Client: The target is a bacterial hydrogenase formation chaperone of the HypC/HybG/HupF family. Its sequence is: MCLAVPMRLIKFEGVNGIAEIDGVKRNVNLSFIENPEIGDYLIIHAGFAIQKLDEKEAMENIRLIKEMWEMQ

The binder is an antibody Fv, starting from: VH: EVQLVQSGAEVKKPGASVKVSCKASGYSFTDYAYHWVRQAPGQGLEWIGYIDLEVDKITYRRKFQGRVTMTADTSTSTVYMELSSLRSEDTAVYYCARSEFLDDENDVIAYWGQGTLVTVSS VL: DVQVTQSPSSLSASVGDRVTITCRSSQSLDLFPFLVILSWYLHKPGKAPQLLIYETSNRASGVPDRFSGSGSGTDFTLTISSLQPEDFATYYCQQFLPGTTTFGQGTKVEIK

The predicted pose of the binder on its target:
Amino acid sequence: MCLAVPMRLIKFEGVNGIAEIDGVKRNVNLSFIENPEIGDYLIIHAGFAIQKLDEKEAMENIRLIKEMWEMQ
Amino acid sequence: EVQLVQSGAEVKKPGASVKVSCKASGYSFTDYAYHWVRQAPGQGLEWIGYIDLEVDKITYRRKFQGRVTMTADTSTSTVYMELSSLRSEDTAVYYCARSEFLDDENDVIAYWGQGTLVTVSS
Amino acid sequence: DVQVTQSPSSLSASVGDRVTITCRSSQSLDLFPFLVILSWYLHKPGKAPQLLIYETSNRASGVPDRFSGSGSGTDFTLTISSLQPEDFATYYCQQFLPGTTTFGQGTKVEIK
Repeated sequence: MCLAVPMRLIKFEGVNGIAEIDGVKRNVNLSFIENPEIGDYLIIHAGFAIQKLDEKEAMENIRLIKEMWEMQ
Repeated sequence: EVQLVQSGAEVKKPGASVKVSCKASGYSFTDYAYHWVRQAPGQGLEWIGYIDLEVDKITYRRKFQGRVTMTADTSTSTVYMELSSLRSEDTAVYYCARSEFLDDENDVIAYWGQGTLVTVSS
Repeated sequence: DVQVTQSPSSLSASVGDRVTITCRSSQSLDLFPFLVILSWYLHKPGKAPQLLIYETSNRASGVPDRFSGSGSGTDFTLTISSLQPEDFATYYCQQFLPGTTTFGQGTKVEIK
């Protein structure tokens, strides 16, 4: 099962965006996102943003991911 | 040209505080994250934390939580790190550093200030 | 915190030697490979650290091609294919994860 990584869109130009999670910033492709906006939480798979998440879902996913890192 | 110019060396007594400044120039100050890293004599590099002005976040390494405060003054394009309750083990060169997004792949620590020696002695 | 350990702590080598430095993370960096950034820095006394390698294997601008990086999971290497006199320094790996960054303890490279 592949866990999707939520990241927040902090800037973009066309389909080329930069998304962030707690200091990690990555280039992401926005081709599949309708009307992207700064502050959107995005599900990232293979460098592509594939879906928007609402803030509550994104925060819970981030919390779970961090717990997984600490348990390792 | 990206420059990070730090304040001068300081000598402090145990129990005091020190505030190191890092003045940025040559770019839009608020678009970046700023890291603080130190090196004690005979030791390796130790990350202290960062202040990310782009997303308005501050994170301190757990070891320094409660003793370190990072701030910024946009009117002077300067970031600060204050370390309190100083001990002899805090004697180190303190670096500020700015992240940079390289080759459209990742944000990495790329530009460093010249370092500030802080000596803690009785 | 996630720990990174370098090996060796120091080494002596001659000009022209191939030098390999390893970095081992206490956590697998492959769980969320999109989020993991491993870099290598060179640091000389009295100078600021200098970025050599970012994202495991990419050379920073102006870094000679004798420097290369590789690795995955918990194990990463920096290789200097032919050591030059200016390569005397301490080398650090650095791991960047969401909410934290960690430097290895360093590897001091000395000439014989």

Where does it sit?

Consultant: It covers the target's strands and turn from I18 to V28, plus a neighbouring hydrophobic surface that includes the helix residues I65 and W69. Binder residues always carry VH or VL here, and unprefixed residues are the target's. Numbering is sequential along each chain. All structures and binding effects come from prediction, not laboratory measurement.

Client: What happens with VL L31Y and VL G99N together?

Consultant: The variant ranks about the same, so the start remains the working design. VL L31 only grazes Q72, whereas tyrosine lies against L3, I65 and W69. The asparagine keeps the backbone hydrogen bond to D22 and adds a side-chain one. However, VL F32 loses L3, M68 and W69, so gains and losses may cancel.

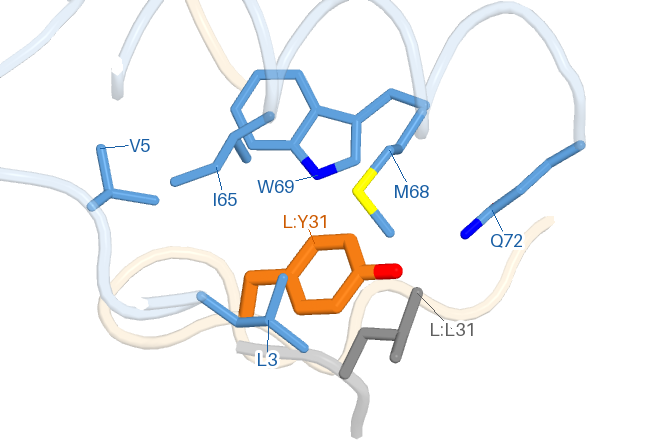
VL L31Y is shown near L3, I65, W69 and Q72, with the old side chain gray, the new one orange and target residues blue. In every panel, a dashed line is a polar contact in that particular model; the text follows the consensus of the predictions, so the two can differ.

Client: What about VL F96L?

Consultant: Predicted affinity is higher, and the swap enters the working design. Phenylalanine rests against G23, while leucine meets V24, and VH E105 gains a backbone hydrogen bond with N27. The smaller hydrophobic side chain may let the binder settle better along this strand.

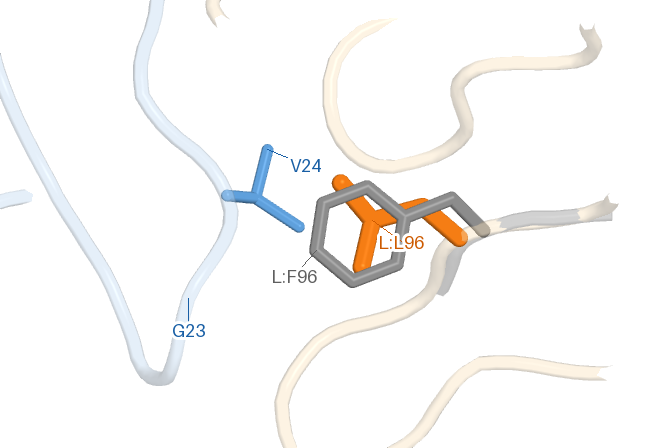
VL F96L is shown beside target G23 and V24.

Client: How do VH K57V and VL P98A fare?

Consultant: They rank far lower and are dropped. VH K57 forms salt bridges with E20 and D22, and VL P98 nestles against I21, V24 and W69. The variant cannot be placed reliably, so its contacts are unknown. Losing either the charge pairing or the proline's fit could be responsible.

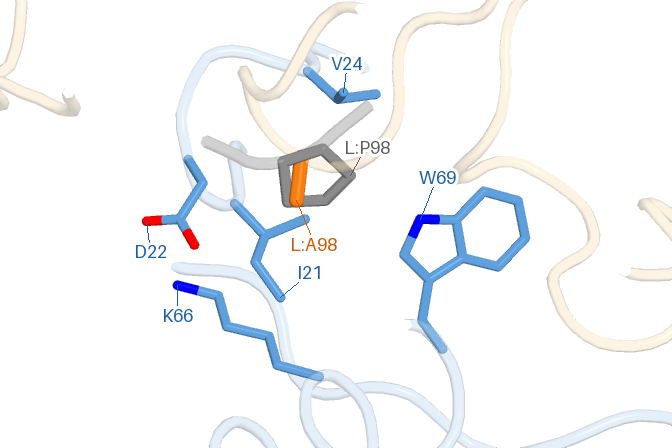
VL P98A appears with target I21, V24 and W69.

Client: And VL V36D with VL E55Y?

Consultant: The modelled interaction gets weaker, so neither stays. Tyrosine gives up the salt bridge from VL E55 to R26 and hardly reaches that arginine. The new aspartate, like the valine before it, only brushes R26, so it apparently supplies no replacement. VH also loses backbone bonds to K25 and N27.

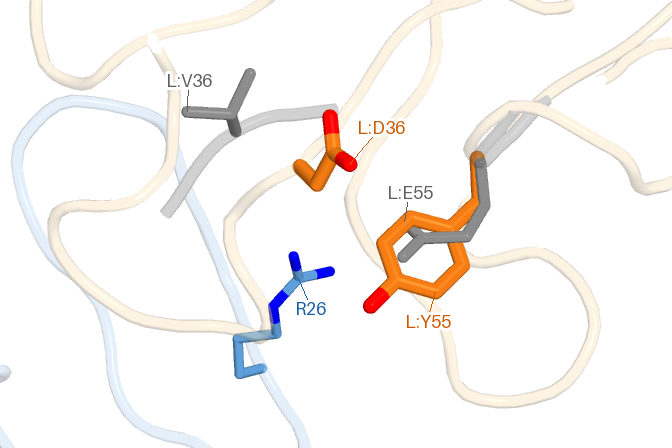
VL V36D and VL E55Y are shown near target R26, with the old binder overlaid on the new pose.

Client: What does VH E105G do?

Consultant: It is predicted to impair binding and is set aside. The glutamate's backbone bonds to that of N27, but glycine here only skims K25 through N27. Backbone bonds from VH D104 and VH D107 disappear too, suggesting that added flexibility loosens this version of CDR-H3.

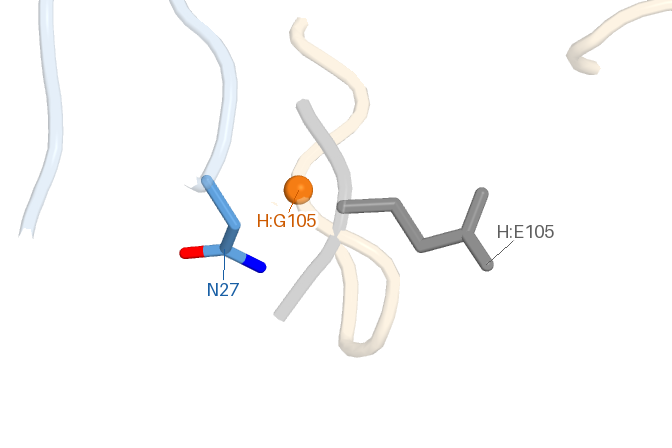
VH E105G is drawn beside target N27.

Client: Suppose VL F34N comes with VL P98Q.

Consultant: Predicted affinity is much lower, and the working design stands. VL F34 sits among M7, R26, V28, I44 and G47, with a backbone hydrogen bond to R26; asparagine retains only M7. Glutamine loses the proline's contacts with I21, V24 and W69. Both polar replacements probably suit these largely hydrophobic surfaces poorly, though their effects cannot be separated.

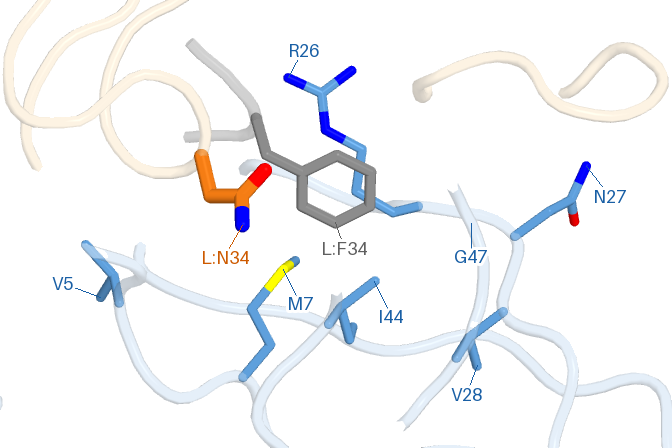
VL F34N is shown with target M7, R26, V28, I44 and G47.

Client: What is the result for VL G99R?

Consultant: It ranks far lower, so glycine stays. The glycine makes a backbone hydrogen bond with D22, and arginine might seem a natural partner for that acid. Yet no dependable binding arrangement emerges. Its bulk may be the trouble, but glycine is not strictly required, since the earlier variant with asparagine holds its rank.

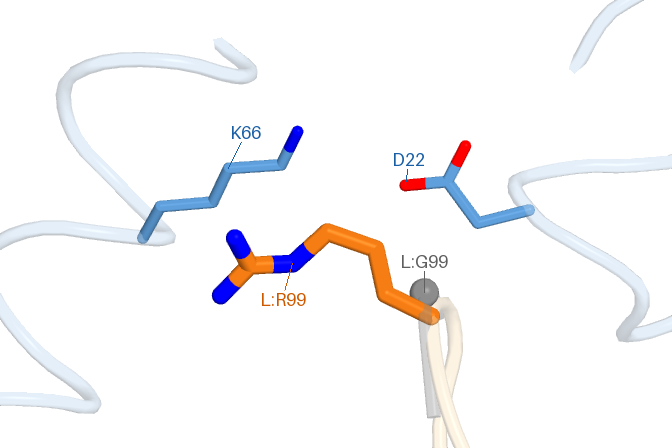
VL G99R appears near target D22 and K66.

Client: And VH F101T?

Consultant: This swap weakens the modelled interaction and is not kept. The phenylalanine spreads across I18, K25, R26 and N27, while threonine makes no lasting contact. New contacts arise elsewhere, including a salt bridge from VH E105 to R26, but they seem not to offset the missing ring and the lost backbone bonds to K25 and N27.

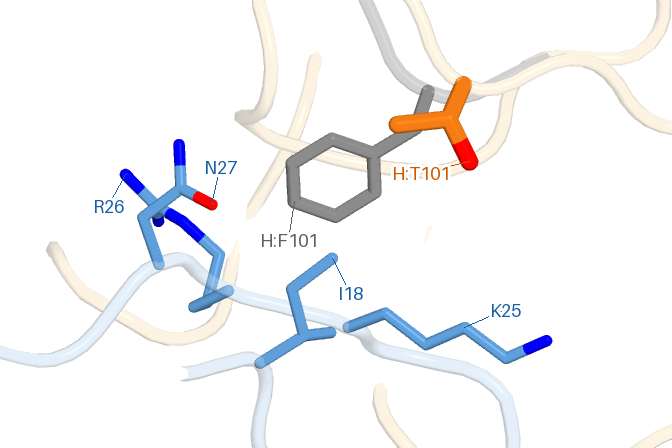
VH F101T is shown with target I18, K25, R26 and N27.

Client: How about VH D104Y plus VH D107S?

Consultant: The pair ranks lower, so both aspartates remain. Tyrosine leans on N27 in place of a backbone hydrogen bond. Serine bonds to the backbone of G23 and K25, replacing the main-chain pairing of VH D107 with K25. VH E105 also loses its bond to N27. Side-chain contacts may be a poor substitute for backbone pairing here.

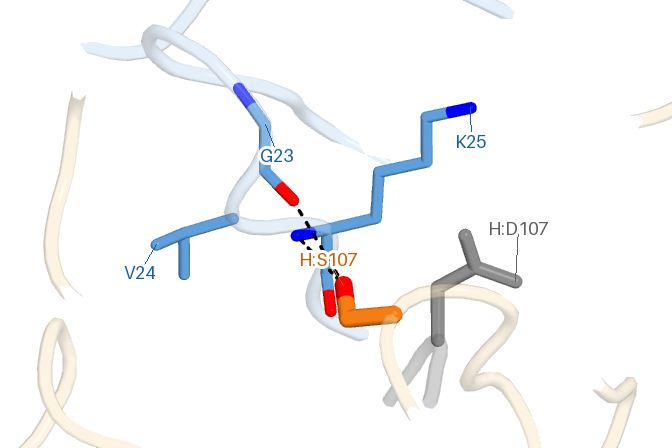
VH D107S is drawn beside target G23, V24 and K25.

Client: What if VH E105G is combined with VH N106V?

Consultant: Together they are predicted to improve binding, and both join the working design. Valine rests against R26, which the asparagine only grazes, and glycine now keeps the backbone bond with N27. VL V36 gains a backbone bond to R26, although VH D104 loses its bond to N27 and VL L96 leaves V24. Since the glycine alone ranks lower, valine appears to make the difference, perhaps because its branched side chain steadies the loop. Whether it needs the glycine is unknown.

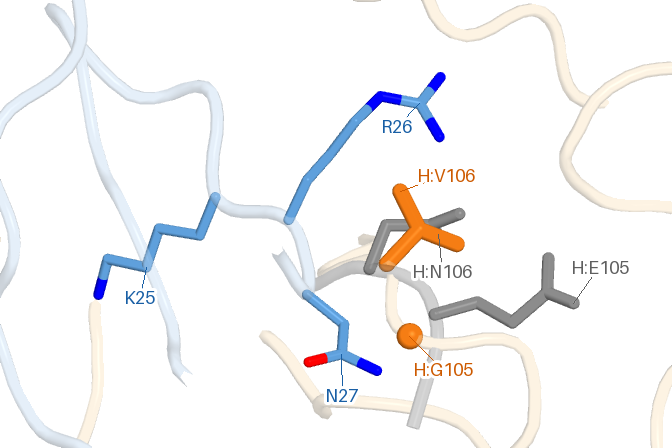
VH E105G and VH N106V appear with target K25, R26 and N27.

Client: What comes of VH F101P?

Consultant: Predicted affinity is lower, and phenylalanine is retained. Like threonine, proline has no stable contact where the aromatic ring covers I18 and K25 through N27. The bond from VL V36 to R26 also goes. Both replacements suggest that this position needs a side chain with reach and a broad face.

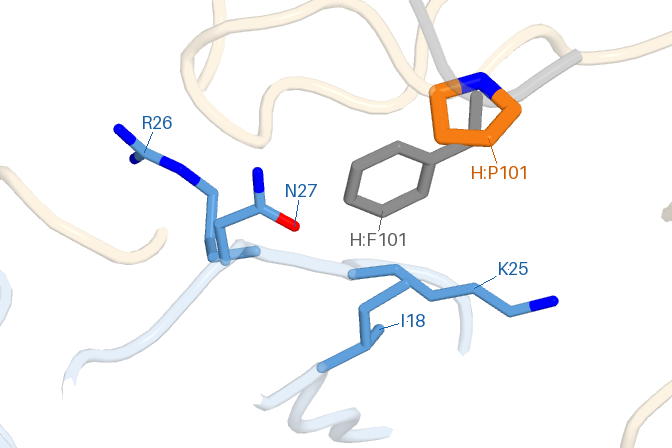
VH F101P is shown near target I18, K25, R26 and N27.

Client: And VH V55D alongside VL Q27S?

Consultant: The modelled interaction gets much weaker, so neither is adopted. VH V55 touches I10 and E20, whereas aspartate puts a negative charge near E20, probably causing repulsion. VL Q27 bonds to the backbone of W69 and lies against W69 and Q72, which the shorter serine scarcely reaches. VH contacts with K25 and R26 are lost as well. Either swap could dominate.

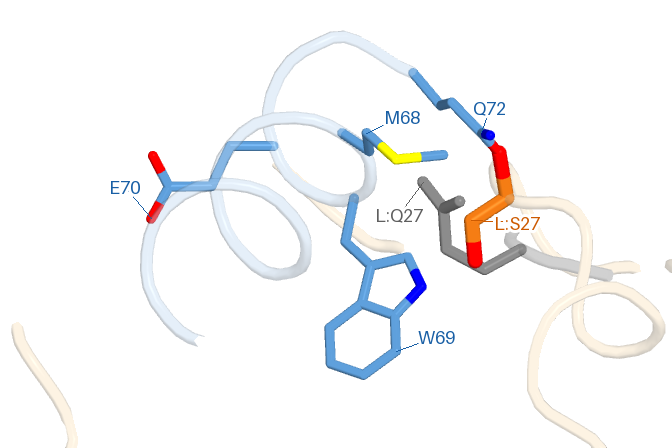
VL Q27S is drawn with target W69 and Q72.

Client: How does VL Q27E with VL F32M compare?

Consultant: Predicted affinity is essentially unchanged, and the working design stays as it is. Glutamate keeps Q72 but loses the bond to W69. Methionine holds L3 and W69, without the phenylalanine's contacts to I65 and M68. This patch seems to tolerate some change when side chains stay similar in size.

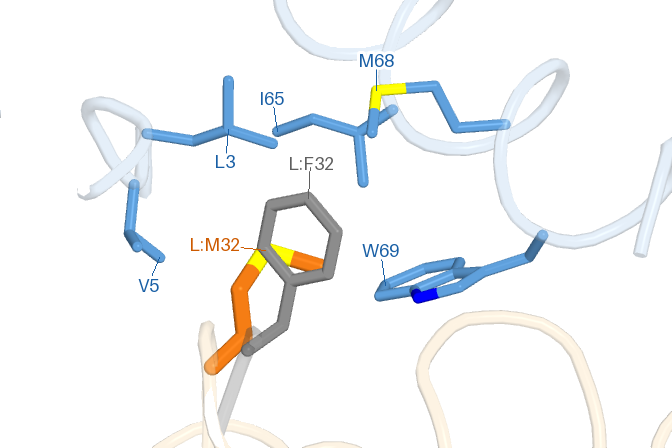
VL F32M appears among target L3, I65, M68 and W69.

Client: What about VH S99T and VL L31V?

Consultant: This variant ranks higher and becomes the working design. Neither serine nor threonine has a persistent target contact. VL L31 touches L3, while valine merely brushes M1, and VL P98 loses I21. The contacts do not explain the gain, and neither swap can be credited alone.

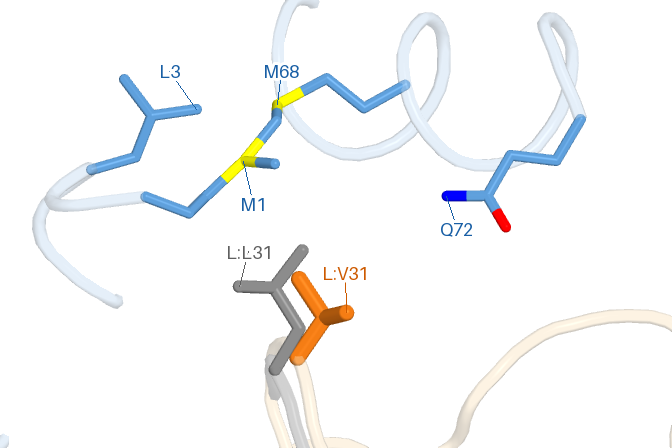
VL L31V is shown near target M1 and L3.

Client: What does VH D107Y bring?

Consultant: It is predicted to impair binding, so aspartate stays. Tyrosine preserves the backbone bond and contact with K25, adds a hydrogen bond to K11 and reaches I18. But VH F101 loses K25 and R26, so the new ring may compete with the existing one for the same surface.

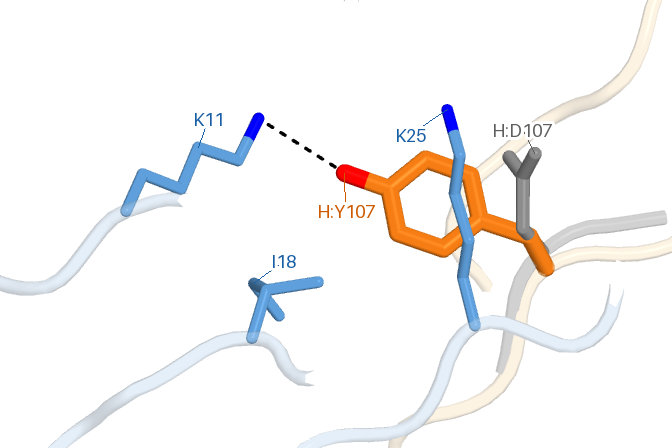
VH D107Y is drawn with target K11, I18 and K25.

Client: And VL F34L together with VL P98E?

Consultant: They rank far lower and are discarded. Leucine leaves the phenylalanine's site around M7, V28 and I44 for V5, I21, D22 and I62. Glutamate makes a backbone bond with D22 instead of the proline's contacts with V24 and W69. The binder shifts, and VH Y50 loses G23. One or both original residues probably help fix its orientation.

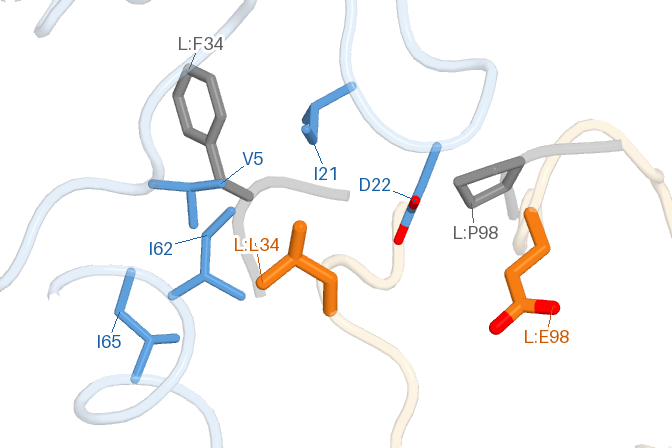
VL F34L and VL P98E appear near target V5, I21, D22 and I62, with the old binder overlaid on the new pose.

Client: How do VH V106T and VL F32G turn out?

Consultant: Predicted affinity is much lower, and neither is carried forward. Threonine only skims V24 through R26, where valine sits against R26. Glycine loses the phenylalanine's hold on L3, I65, M68 and W69, while VL L35 and VL Q27 also lose helix contacts. Uncovering that hydrophobic patch is a plausible cause, but the threonine may contribute.

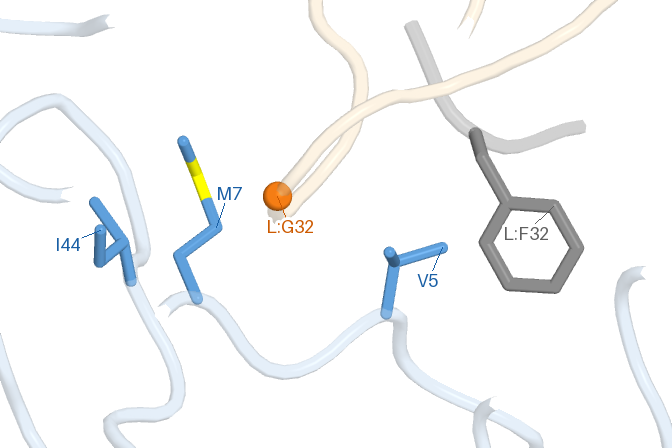
VL F32G is shown with target V5, M7 and I44, with the old binder overlaid on the new pose.

Client: Which design ranks highest overall?

Consultant: The one carrying VH S99T, VH E105G, VH N106V, VL L31V and VL F96L. It ranks far higher than the start, and its interface is predicted with confidence. Its sequence is: VH: EVQLVQSGAEVKKPGASVKVSCKASGYSFTDYAYHWVRQAPGQGLEWIGYIDLEVDKITYRRKFQGRVTMTADTSTSTVYMELSSLRSEDTAVYYCARTEFLDDGVDVIAYWGQGTLVTVSS VL: DVQVTQSPSSLSASVGDRVTITCRSSQSLDVFPFLVILSWYLHKPGKAPQLLIYETSNRASGVPDRFSGSGSGTDFTLTISSLQPEDFATYYCQQLLPGTTTFGQGTKVEIK

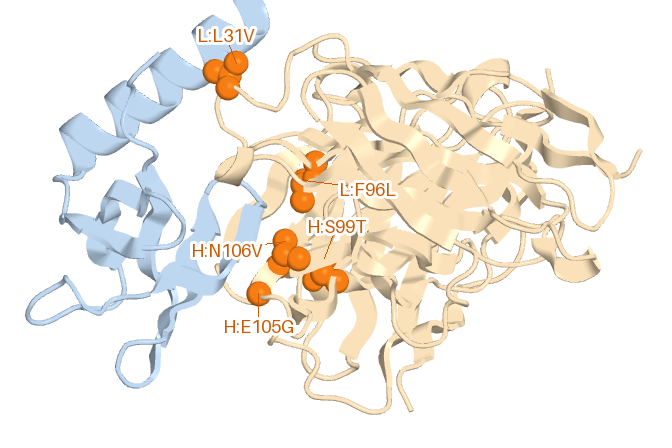
The whole final complex shows the target in pale blue and the binder in pale orange, with side chains that differ from the start as orange spheres.

Client: So what does this target want from a binder?

Consultant: The predictions favor hydrophobic coverage from VL: an aromatic ring at VL F34 against M7, V28 and I44, a sizeable nonpolar side chain at VL F32 against L3 and the helix, and VL P98 against V24 and W69. That evidence comes from paired swaps, so individual shares are uncertain. Single swaps favor leucine over phenylalanine at VL position 96, and the ring of VH F101 across I18 and K25 through N27.

Along that strand, they favor backbone pairing from VH G105 and VH D107, with VH V106 against R26. Complementary charges surround it: VH D52 and VH E54 meet K25, VH K57 meets D22, and VL E55 meets R26.

They disfavor small or polar replacements for the hydrophobic anchors, an acid at VH V55 beside E20, arginine at VL G99, tyrosine at VH D107, and VH G105 without its neighbouring valine. Added contacts are not enough for higher predicted affinity, particularly when they displace those a neighbour already makes.